# Side-chain edits in a nanobody directed at flavodoxin

The site on this Clostridiaceae flavodoxin combines an acidic stretch of helix with loops bearing leucines, charged side chains and exposed backbone. A binder must cover the nonpolar groups while compensating the polar ones for the water they lose.

Target sequence: MKKISIIYSSQSGNVEVLANEIYEGAKEAGADVTIKLVHEASKEDVLSADALAFGSPSKNNNNIDQEDLAPFLKQFELTLNENKPVVLFGSYGWDNGEFMEKFKDLMNDYSFKVIGDIAVNEAPSKEELKKSRELGKLLAK

Starting nanobody (VHH): QVQLVESGGGLVQAEGSLRLSCLVSGDYKSKVSMGWYRQAPGKQREFVARIGISGGLVYADSVRGRFTISKDNSKKTLYLQMGSLQPEDTAVYYCRLSNNDTYWGQGTQVTVSS

In silico complex, binder last:
Amino acid sequence: MKKISIIYSSQSGNVEVLANEIYEGAKEAGADVTIKLVHEASKEDVLSADALAFGSPSKNNNNIDQEDLAPFLKQFELTLNENKPVVLFGSYGWDNGEFMEKFKDLMNDYSFKVIGDIAVNEAPSKEELKKSRELGKLLAK
Amino acid sequence: QVQLVESGGGLVQAEGSLRLSCLVSGDYKSKVSMGWYRQAPGKQREFVARIGISGGLVYADSVRGRFTISKDNSKKTLYLQMGSLQPEDTAVYYCRLSNNDTYWGQGTQVTVSS
């Protein structure tokens, strides 16, 4: 059974809604899924997982959350994360989702393989919720 | 398809120097992460140095101050200048290029004798 860890930062709840849909998609596909806010997550949640989902709202300078998520991810800067699949998700307000390109670049620098992503403007639409569920299923494959 | 070919490995005495080269062929996006890893017999492959997508340099603590990573985009070549080599630096050194897809070279042997 594939182990999937979903780890996210959320401020207004929009990222949490996406996280829950990814969780449901992965669970429907038969994976062993955990979902945690980043401050509840540990290094082992990443290292023991077969696939991952990381979520963040867009923050200052079109970056991911710099208070909790970025420092958490930096723990894996030097580890060998070769071919571990990740899905990235998040929400933005004014910045057209540019933070997601930076997020992908960071994951690539850390040797994760981004297999899908979703960035939504504020609250997700019905179609964006459906896409999030499909990303969960993709992780479980 | 991107292909990576390492060269410059060999036998060197302790405190010696070596420069590894990694020639990149094929088409790749300009936004790539490039780096060096190494694997000693019986050990896990470990990170050595990286030039990130934004150009930032990162080194493992064990090589900081002794190794310098660089690249020459006109020659499509990544370099690792290794100085003050010690027997514990003995390993197969692998070049890595990544922009979501990861490419590895076949490796070049570095052997440091005492």

Structures and outcomes alike are computational predictions, with no laboratory measurement behind them. Numbering is sequential along each chain and follows no antibody scheme.

Initially, the binder's Lys31, Ser33, Arg50, Ile53, Ser98 and Asn100, all in the complementarity-determining regions (CDRs), meet the target helix carrying Asp105, Asn108 and Asp109. Framework residues Tyr37 and Phe47 rest on target Leu80 and Leu78, respectively. Each variant is built from and compared with the best design so far, called the reference.

## 1. V32P

V32P is expected to weaken the complex with flavodoxin. Binder Val32, in CDR1, has no persistent target contact, yet the variant cannot be placed reliably on the target. Proline removes a backbone NH and restricts the chain, so it may disturb the loop that presents the neighboring Lys31 and Ser33. Valine stays.

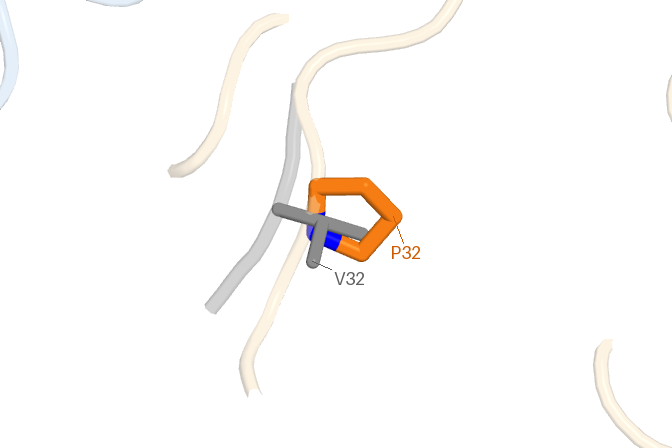
V32P, with the old side chain gray and the new one orange; target residues, blue in other close-ups, are too distant to be drawn. Throughout, dashed lines are the polar contacts of just the one model drawn; the description keeps to bonds found in a majority of the models.

## 2. D101F

In predicted binding, the D101F variant falls far below the reference. Binder Asp101, in CDR3, forms a salt bridge with target Lys113, whereas the variant has no dependable binding geometry. A phenyl ring cannot supply the negative charge, which plausibly explains the loss. The edit is dropped.

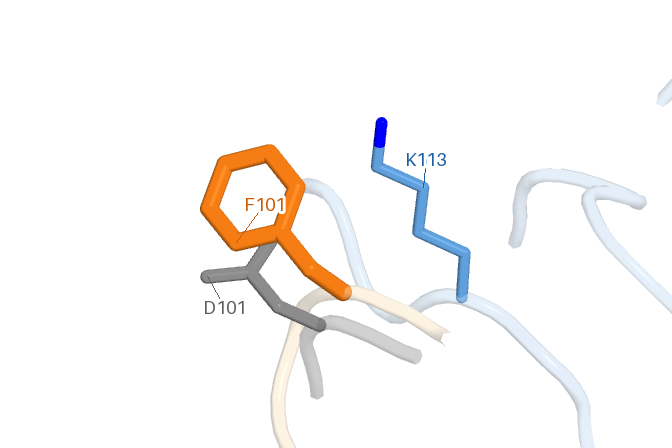
D101F beside target Lys113.

## 3. R50Y/N99A

R50Y/N99A likely disfavors complex formation strongly. In CDR2, Arg50 forms a salt bridge with target Glu77 and hydrogen bonds to the backbone of target Glu77 and Asp109, while CDR3 Asn99 only grazes target Asn108. The variant's placement is uncertain. Tyrosine lacks arginine's charge and flexibility, but the effects of the two edits cannot be separated here. Neither is kept.

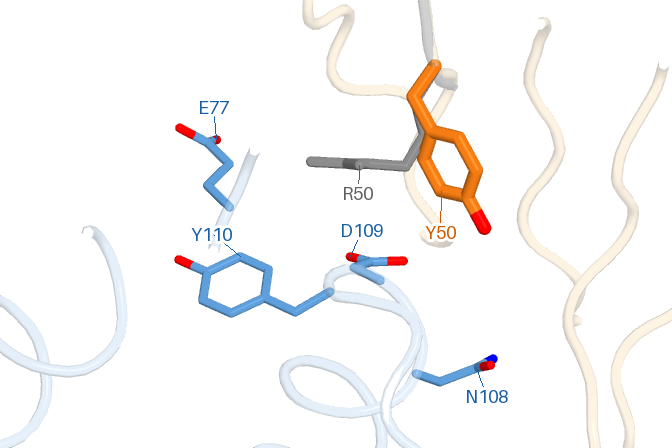
R50Y overlaid on the earlier design's pose, with target Glu77, Asn108, Asp109 and Tyr110.

## 4. S33H/S98R

For S33H/S98R, the computed consequence is much worse binding. CDR1 Ser33 hydrogen bonds to target Asp109, and CDR3 Ser98 to target Asn108 through both backbone and side chain. No credible complex emerges after the edits. Larger residues may crowd the helix, although either change could be responsible. Both serines remain.

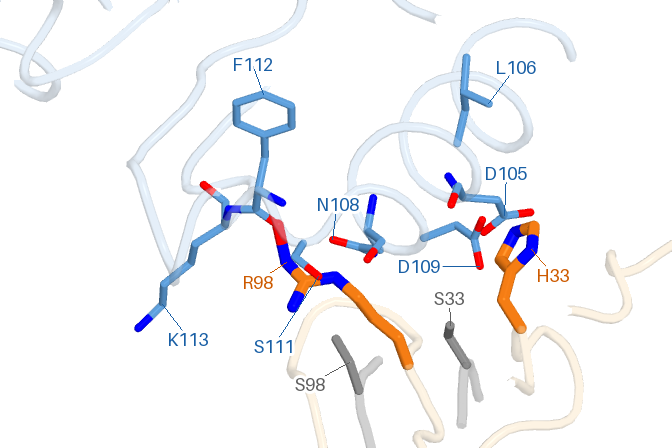
S33H/S98R with nearby target residues, including Asp105, Asn108, Asp109 and Lys113.

## 5. V58I

Of the reference and the V58I variant, the better predicted binder is the reference. CDR2 Val58 lightly brushes target Glu77 and Leu78, and with isoleucine the binding geometry becomes uncertain. Room for an extra carbon may be limited, though such marginal contacts do not clearly explain the result. The edit is set aside.

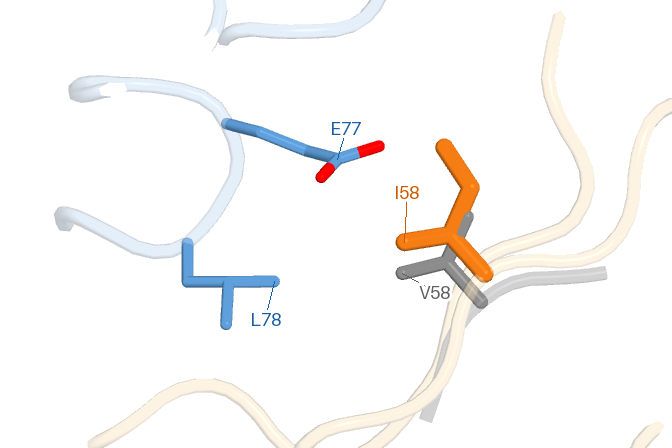
V58I beside target Glu77 and Leu78.

## 6. R50Q

R50Q is predicted to make the nanobody bind more tightly than the reference. Binder Gln50 keeps the hydrogen bond to the backbone of target Asp109, but gives up arginine's packing there and its bonds to target Glu77. Binder Ser33 also loses its hydrogen bond to target Asp109.

Lost contacts do not explain a gain. One possibility is that a shorter, neutral amide satisfies the target backbone at a lower desolvation cost. This variant becomes the reference.

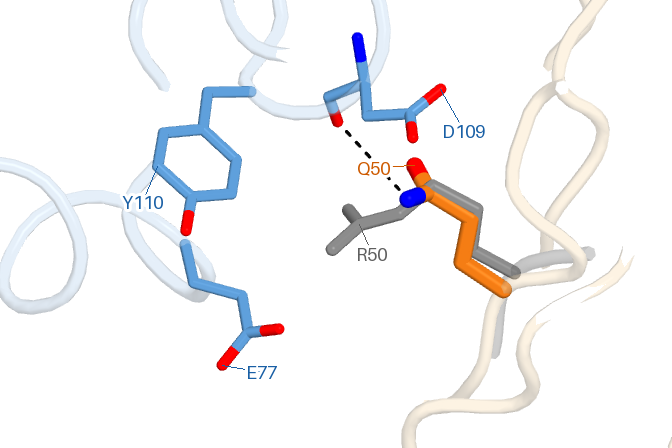
R50Q with target Glu77, Asp109 and Tyr110.

## 7. S33F

S33F is expected to weaken the complex greatly. Binder Ser33 now only skims target Asn108 and Asp109, and phenylalanine leaves the nanobody without a well-defined position. A lightly contacting residue can evidently still matter, perhaps because the space beside the helix is too narrow for a ring. Serine is retained.

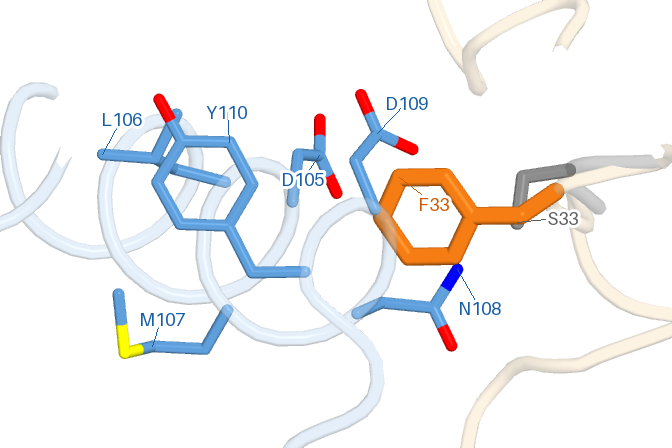
S33F overlaid on the earlier design's pose, with target residues Asp105 through Tyr110.

## 8. Q50D/T102K

The Q50D/T102K variant's modelled binding falls well short of the reference's. Binder Gln50 hydrogen bonds to the backbone of target Asp109, and CDR3 Thr102 to target Asn83. The variant yields no reliable complex. Aspartate cannot donate a side-chain hydrogen bond and may be repelled by the acidic surface, but the lysine could also contribute. Both edits are discarded.

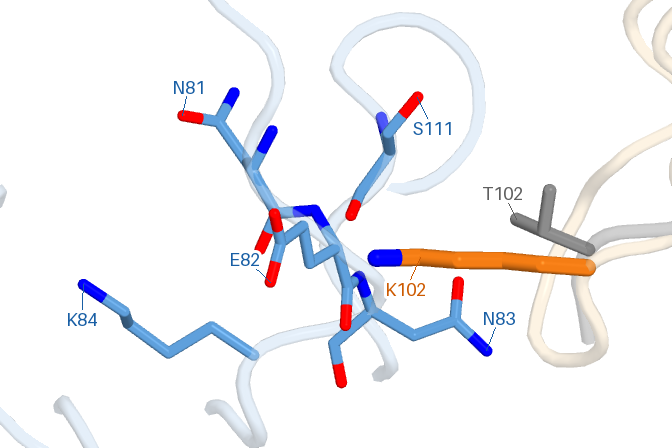
T102K overlaid on the earlier design's pose, with target Asn81 through Lys84 and Ser111.

## 9. D101L

D101L likely makes complex formation far less favorable. It removes the carboxylate that pairs with target Lys113, and the binding mode is left unresolved. Leucine roughly matches aspartate in shape, so this result, together with D101F, points to charge more than bulk. Binder Asp101 stays.

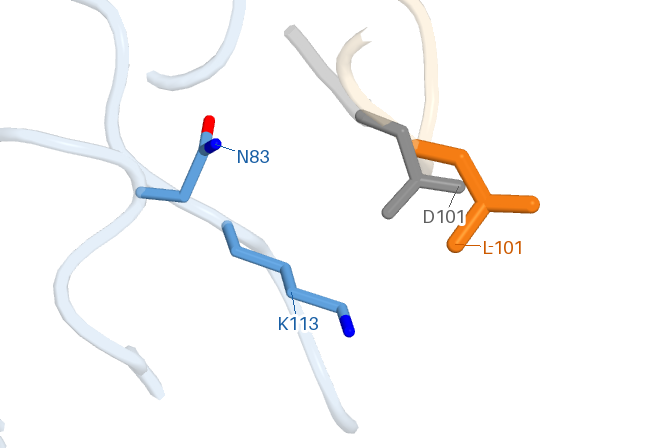
D101L with target Asn83 and Lys113.

## 10. V58Y

With V58Y, predicted binding worsens sharply. In the current reference, binder Val58 lies against target Glu77, while the tyrosine variant cannot be positioned with confidence. The loss is larger than that seen earlier with isoleucine, consistent with limited room beside this target loop. The edit is not kept.

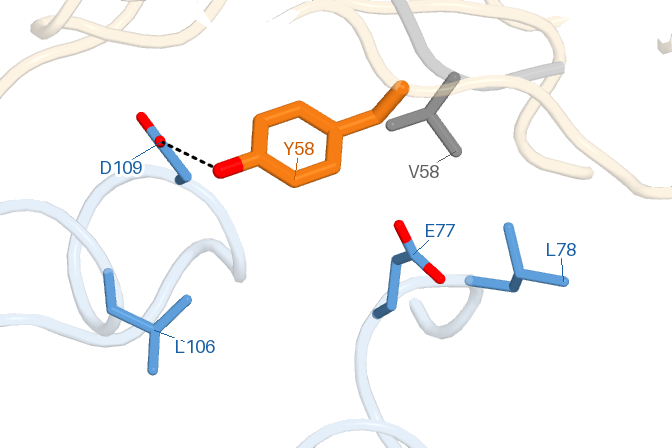
V58Y with target Glu77, Leu78, Leu106 and Asp109.

## 11. V58A/N100S

Between the reference and the V58A/N100S variant, the reference is predicted to bind far better. Binder Val58 contacts target Glu77. CDR3 Asn100 leans on target Lys113 and hydrogen bonds to the backbone of target Val114, while its own backbone bonds to target Asn108. The variant has no convincing bound arrangement. Shorter side chains may fail to reach these partners, but neither edit is isolated, and neither is carried forward.

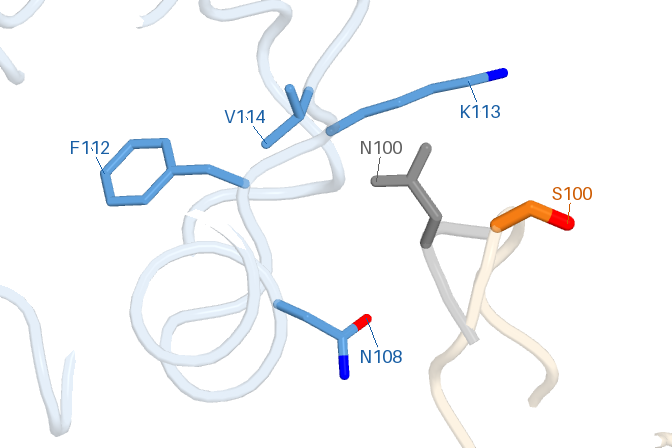
N100S overlaid on the earlier design's pose, with target Asn108, Phe112, Lys113 and Val114.

## 12. I53V

I53V is predicted to leave binding about as strong as the reference's. Like isoleucine, valine at this CDR2 position sits against target Asp105, Asn108 and Asp109, and its backbone hydrogen bonds to the last of these. The smaller branched side chain appears sufficient to cover the helix. With no clear gain, the reference keeps Ile53.

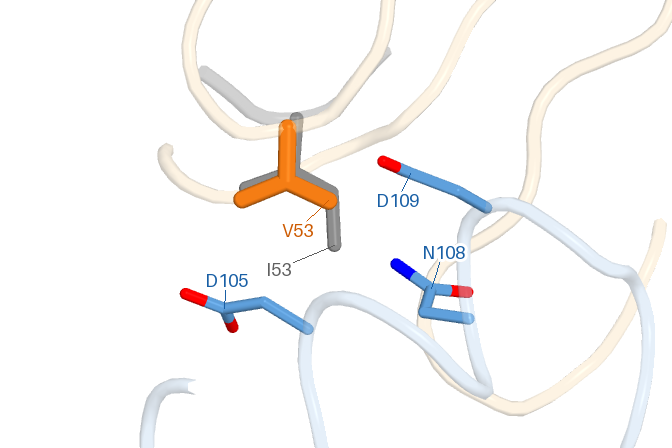
I53V with target Asp105, Asn108 and Asp109.

## 13. Q50Y

Q50Y is expected to weaken the complex severely. The amide that bonds to the backbone of target Asp109 is removed, and no trustworthy geometry results. Tyrosine, previously paired with N99A, is now unfavorable by itself, suggesting that a rigid ring fits poorly where flexible glutamine or arginine can reach the backbone. Binder Gln50 remains.

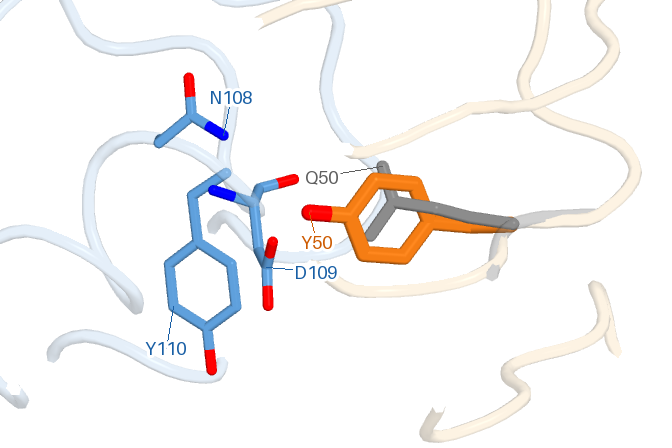
Q50Y overlaid on the earlier design's pose, with target Asn108, Asp109 and Tyr110.

## 14. T102V

The T102V variant underperforms the reference in computed binding. Replacing hydroxyl with methyl trades the hydrogen bond to target Asn83 for packing against target Asn83 and Ser111. Binder Ser98 also gains a hydrogen bond to the backbone of target Asn108. A branched nonpolar group pressed against polar residues may cost more than these contacts return. The edit is dropped.

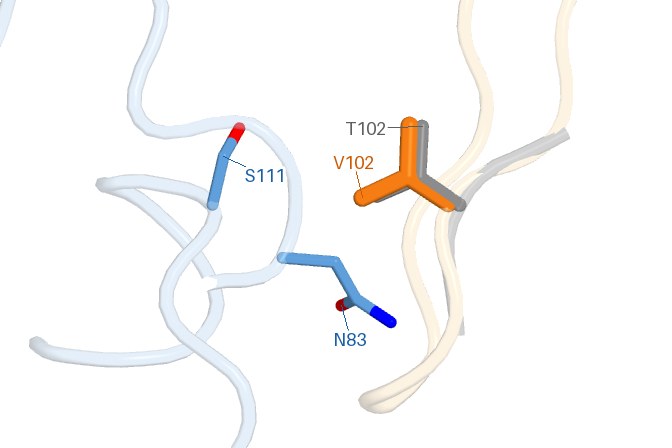
T102V beside target Asn83 and Ser111.

## 15. S33F/S98F

S33F/S98F likely disfavors complex formation by a wide margin. Rings replace binder Ser33, which lightly contacts the helix, and binder Ser98, which hydrogen bonds to target Asn108. The resulting complex is poorly defined. Because S33F alone causes a large predicted loss, little can be inferred about S98F. The reference is unchanged.

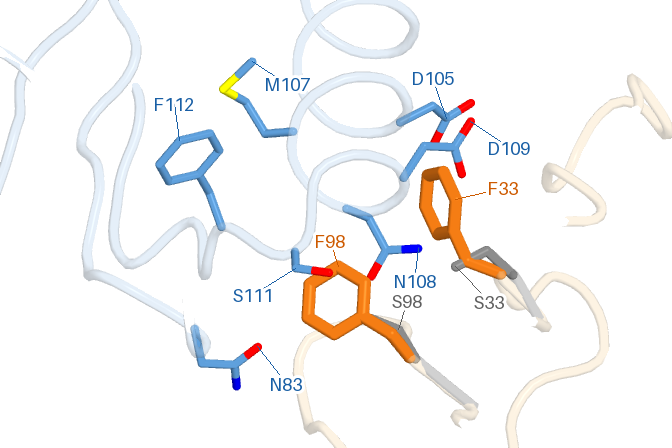
S33F/S98F overlaid on the earlier design's pose, with target residues including Asp105, Asn108, Asp109 and Ser111.

## 16. K29P

For K29P, the predicted consequence is improved binding. Neither lysine nor proline at this CDR1 position makes lasting contact with the target, and CDR3 Arg96 loses its hydrogen bond to target Ser111, so the contacts do not account for the gain. Proline may stiffen the loop in a shape suited to binding. The variant, carrying K29P/R50Q, becomes the reference.

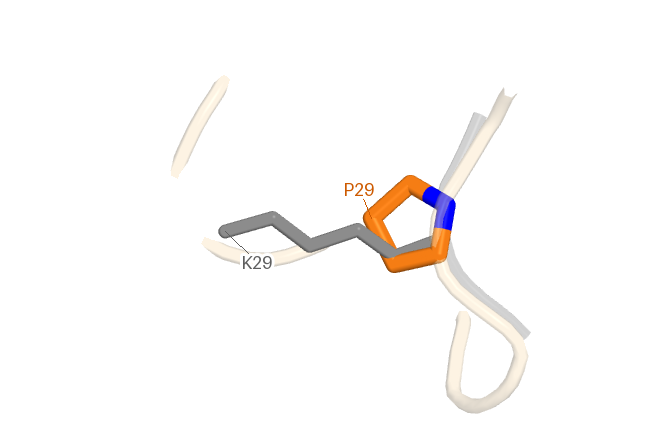
K29P, with no target residue near enough to be drawn.

## 17. V32P

Of the new reference and its V32P variant, the reference is by far the better predicted binder. Binder Val32 still makes no steady contact, and proline again leaves the complex ill-defined. The contrast with K29P suggests that proline's effect depends on the backbone geometry needed at each point in CDR1. Valine is kept.

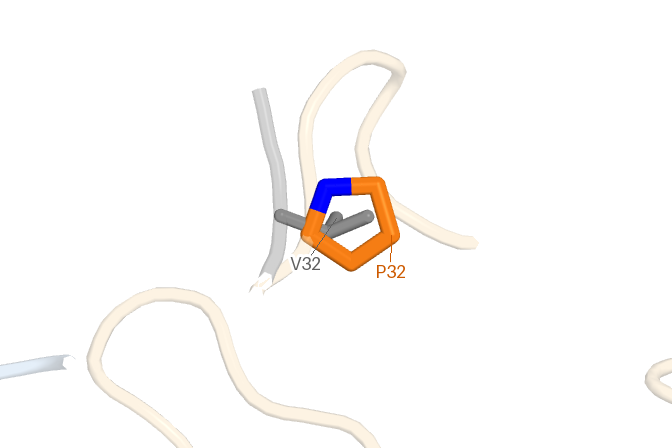
V32P, with no target residue within drawing distance.

## 18. G56D/T102A

G56D/T102A is predicted to make the nanobody a stronger binder than the reference. CDR2 position 56 has no persistent target contact as glycine or aspartate. Binder Ala102 loses threonine's hydrogen bond to target Asn83 and makes no steady contact in its place. Elsewhere, binder Ile53 gains packing against target Asp109, a contact also seen in earlier designs.

Aspartate might restrain CDR2, and alanine might avoid the nonpolar crowding proposed for valine, but neither edit can be credited alone. Both are carried forward.

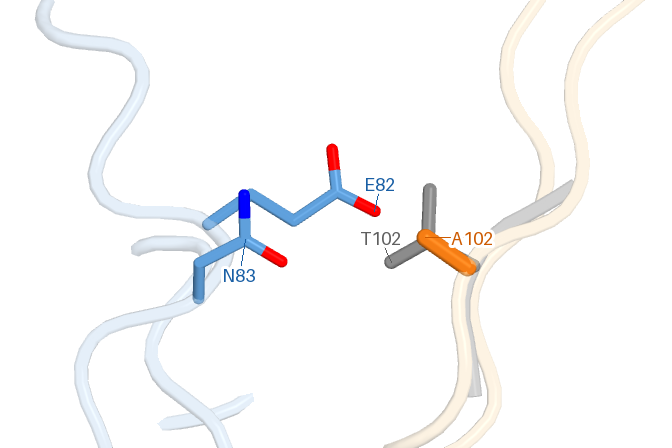
T102A beside target Glu82 and Asn83.

## The final design and what the target favors

The best design overall is K29P/R50Q/G56D/T102A. Its interface is modelled with confidence, and it is predicted to bind far better than the starting nanobody.

Final sequence: QVQLVESGGGLVQAEGSLRLSCLVSGDYPSKVSMGWYRQAPGKQREFVAQIGISGDLVYADSVRGRFTISKDNSKKTLYLQMGSLQPEDTAVYYCRLSNNDAYWGQGTQVTVSS

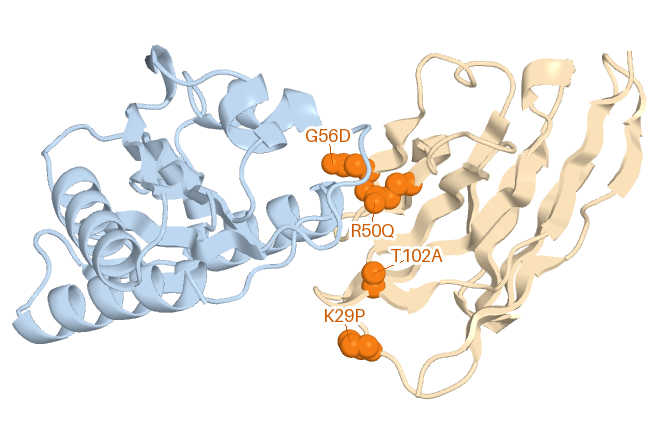
The whole final complex, with the target pale blue, the binder pale orange and side chains that differ from the start as orange spheres.

Along the target helix, the predictions favor compact polar side chains around a branched aliphatic one. Binder Ser33 and Ser98 hydrogen bond to target Asn108, and neutral Gln50 reaches the backbone of target Asp109. Binder Ile53 covers the helix, with valine serving about equally well.

Complementary charges flank these contacts: binder Asp101 pairs with target Lys113, and binder Lys31 with target Asp105. On the target loops, binder Asn100 bonds to the Val114 backbone and binder Val58 rests on Glu77. The framework covers the target's leucines, with Phe47 on Leu78 and Tyr37, Arg45 and Trp104 on Leu80. Binder Lys31 and these framework residues are never edited, so their roles are inferred from the modelled structure alone.

The predictions argue against aromatic rings at binder positions 33 and 50, residues larger than valine at 58, hydrophobic replacements for Asp101, valine at 102 and proline at 32. They favor keeping the close-fitting polar contacts and, away from direct contact with the target, placing proline at 29 and combining aspartate at 56 with alanine at 102.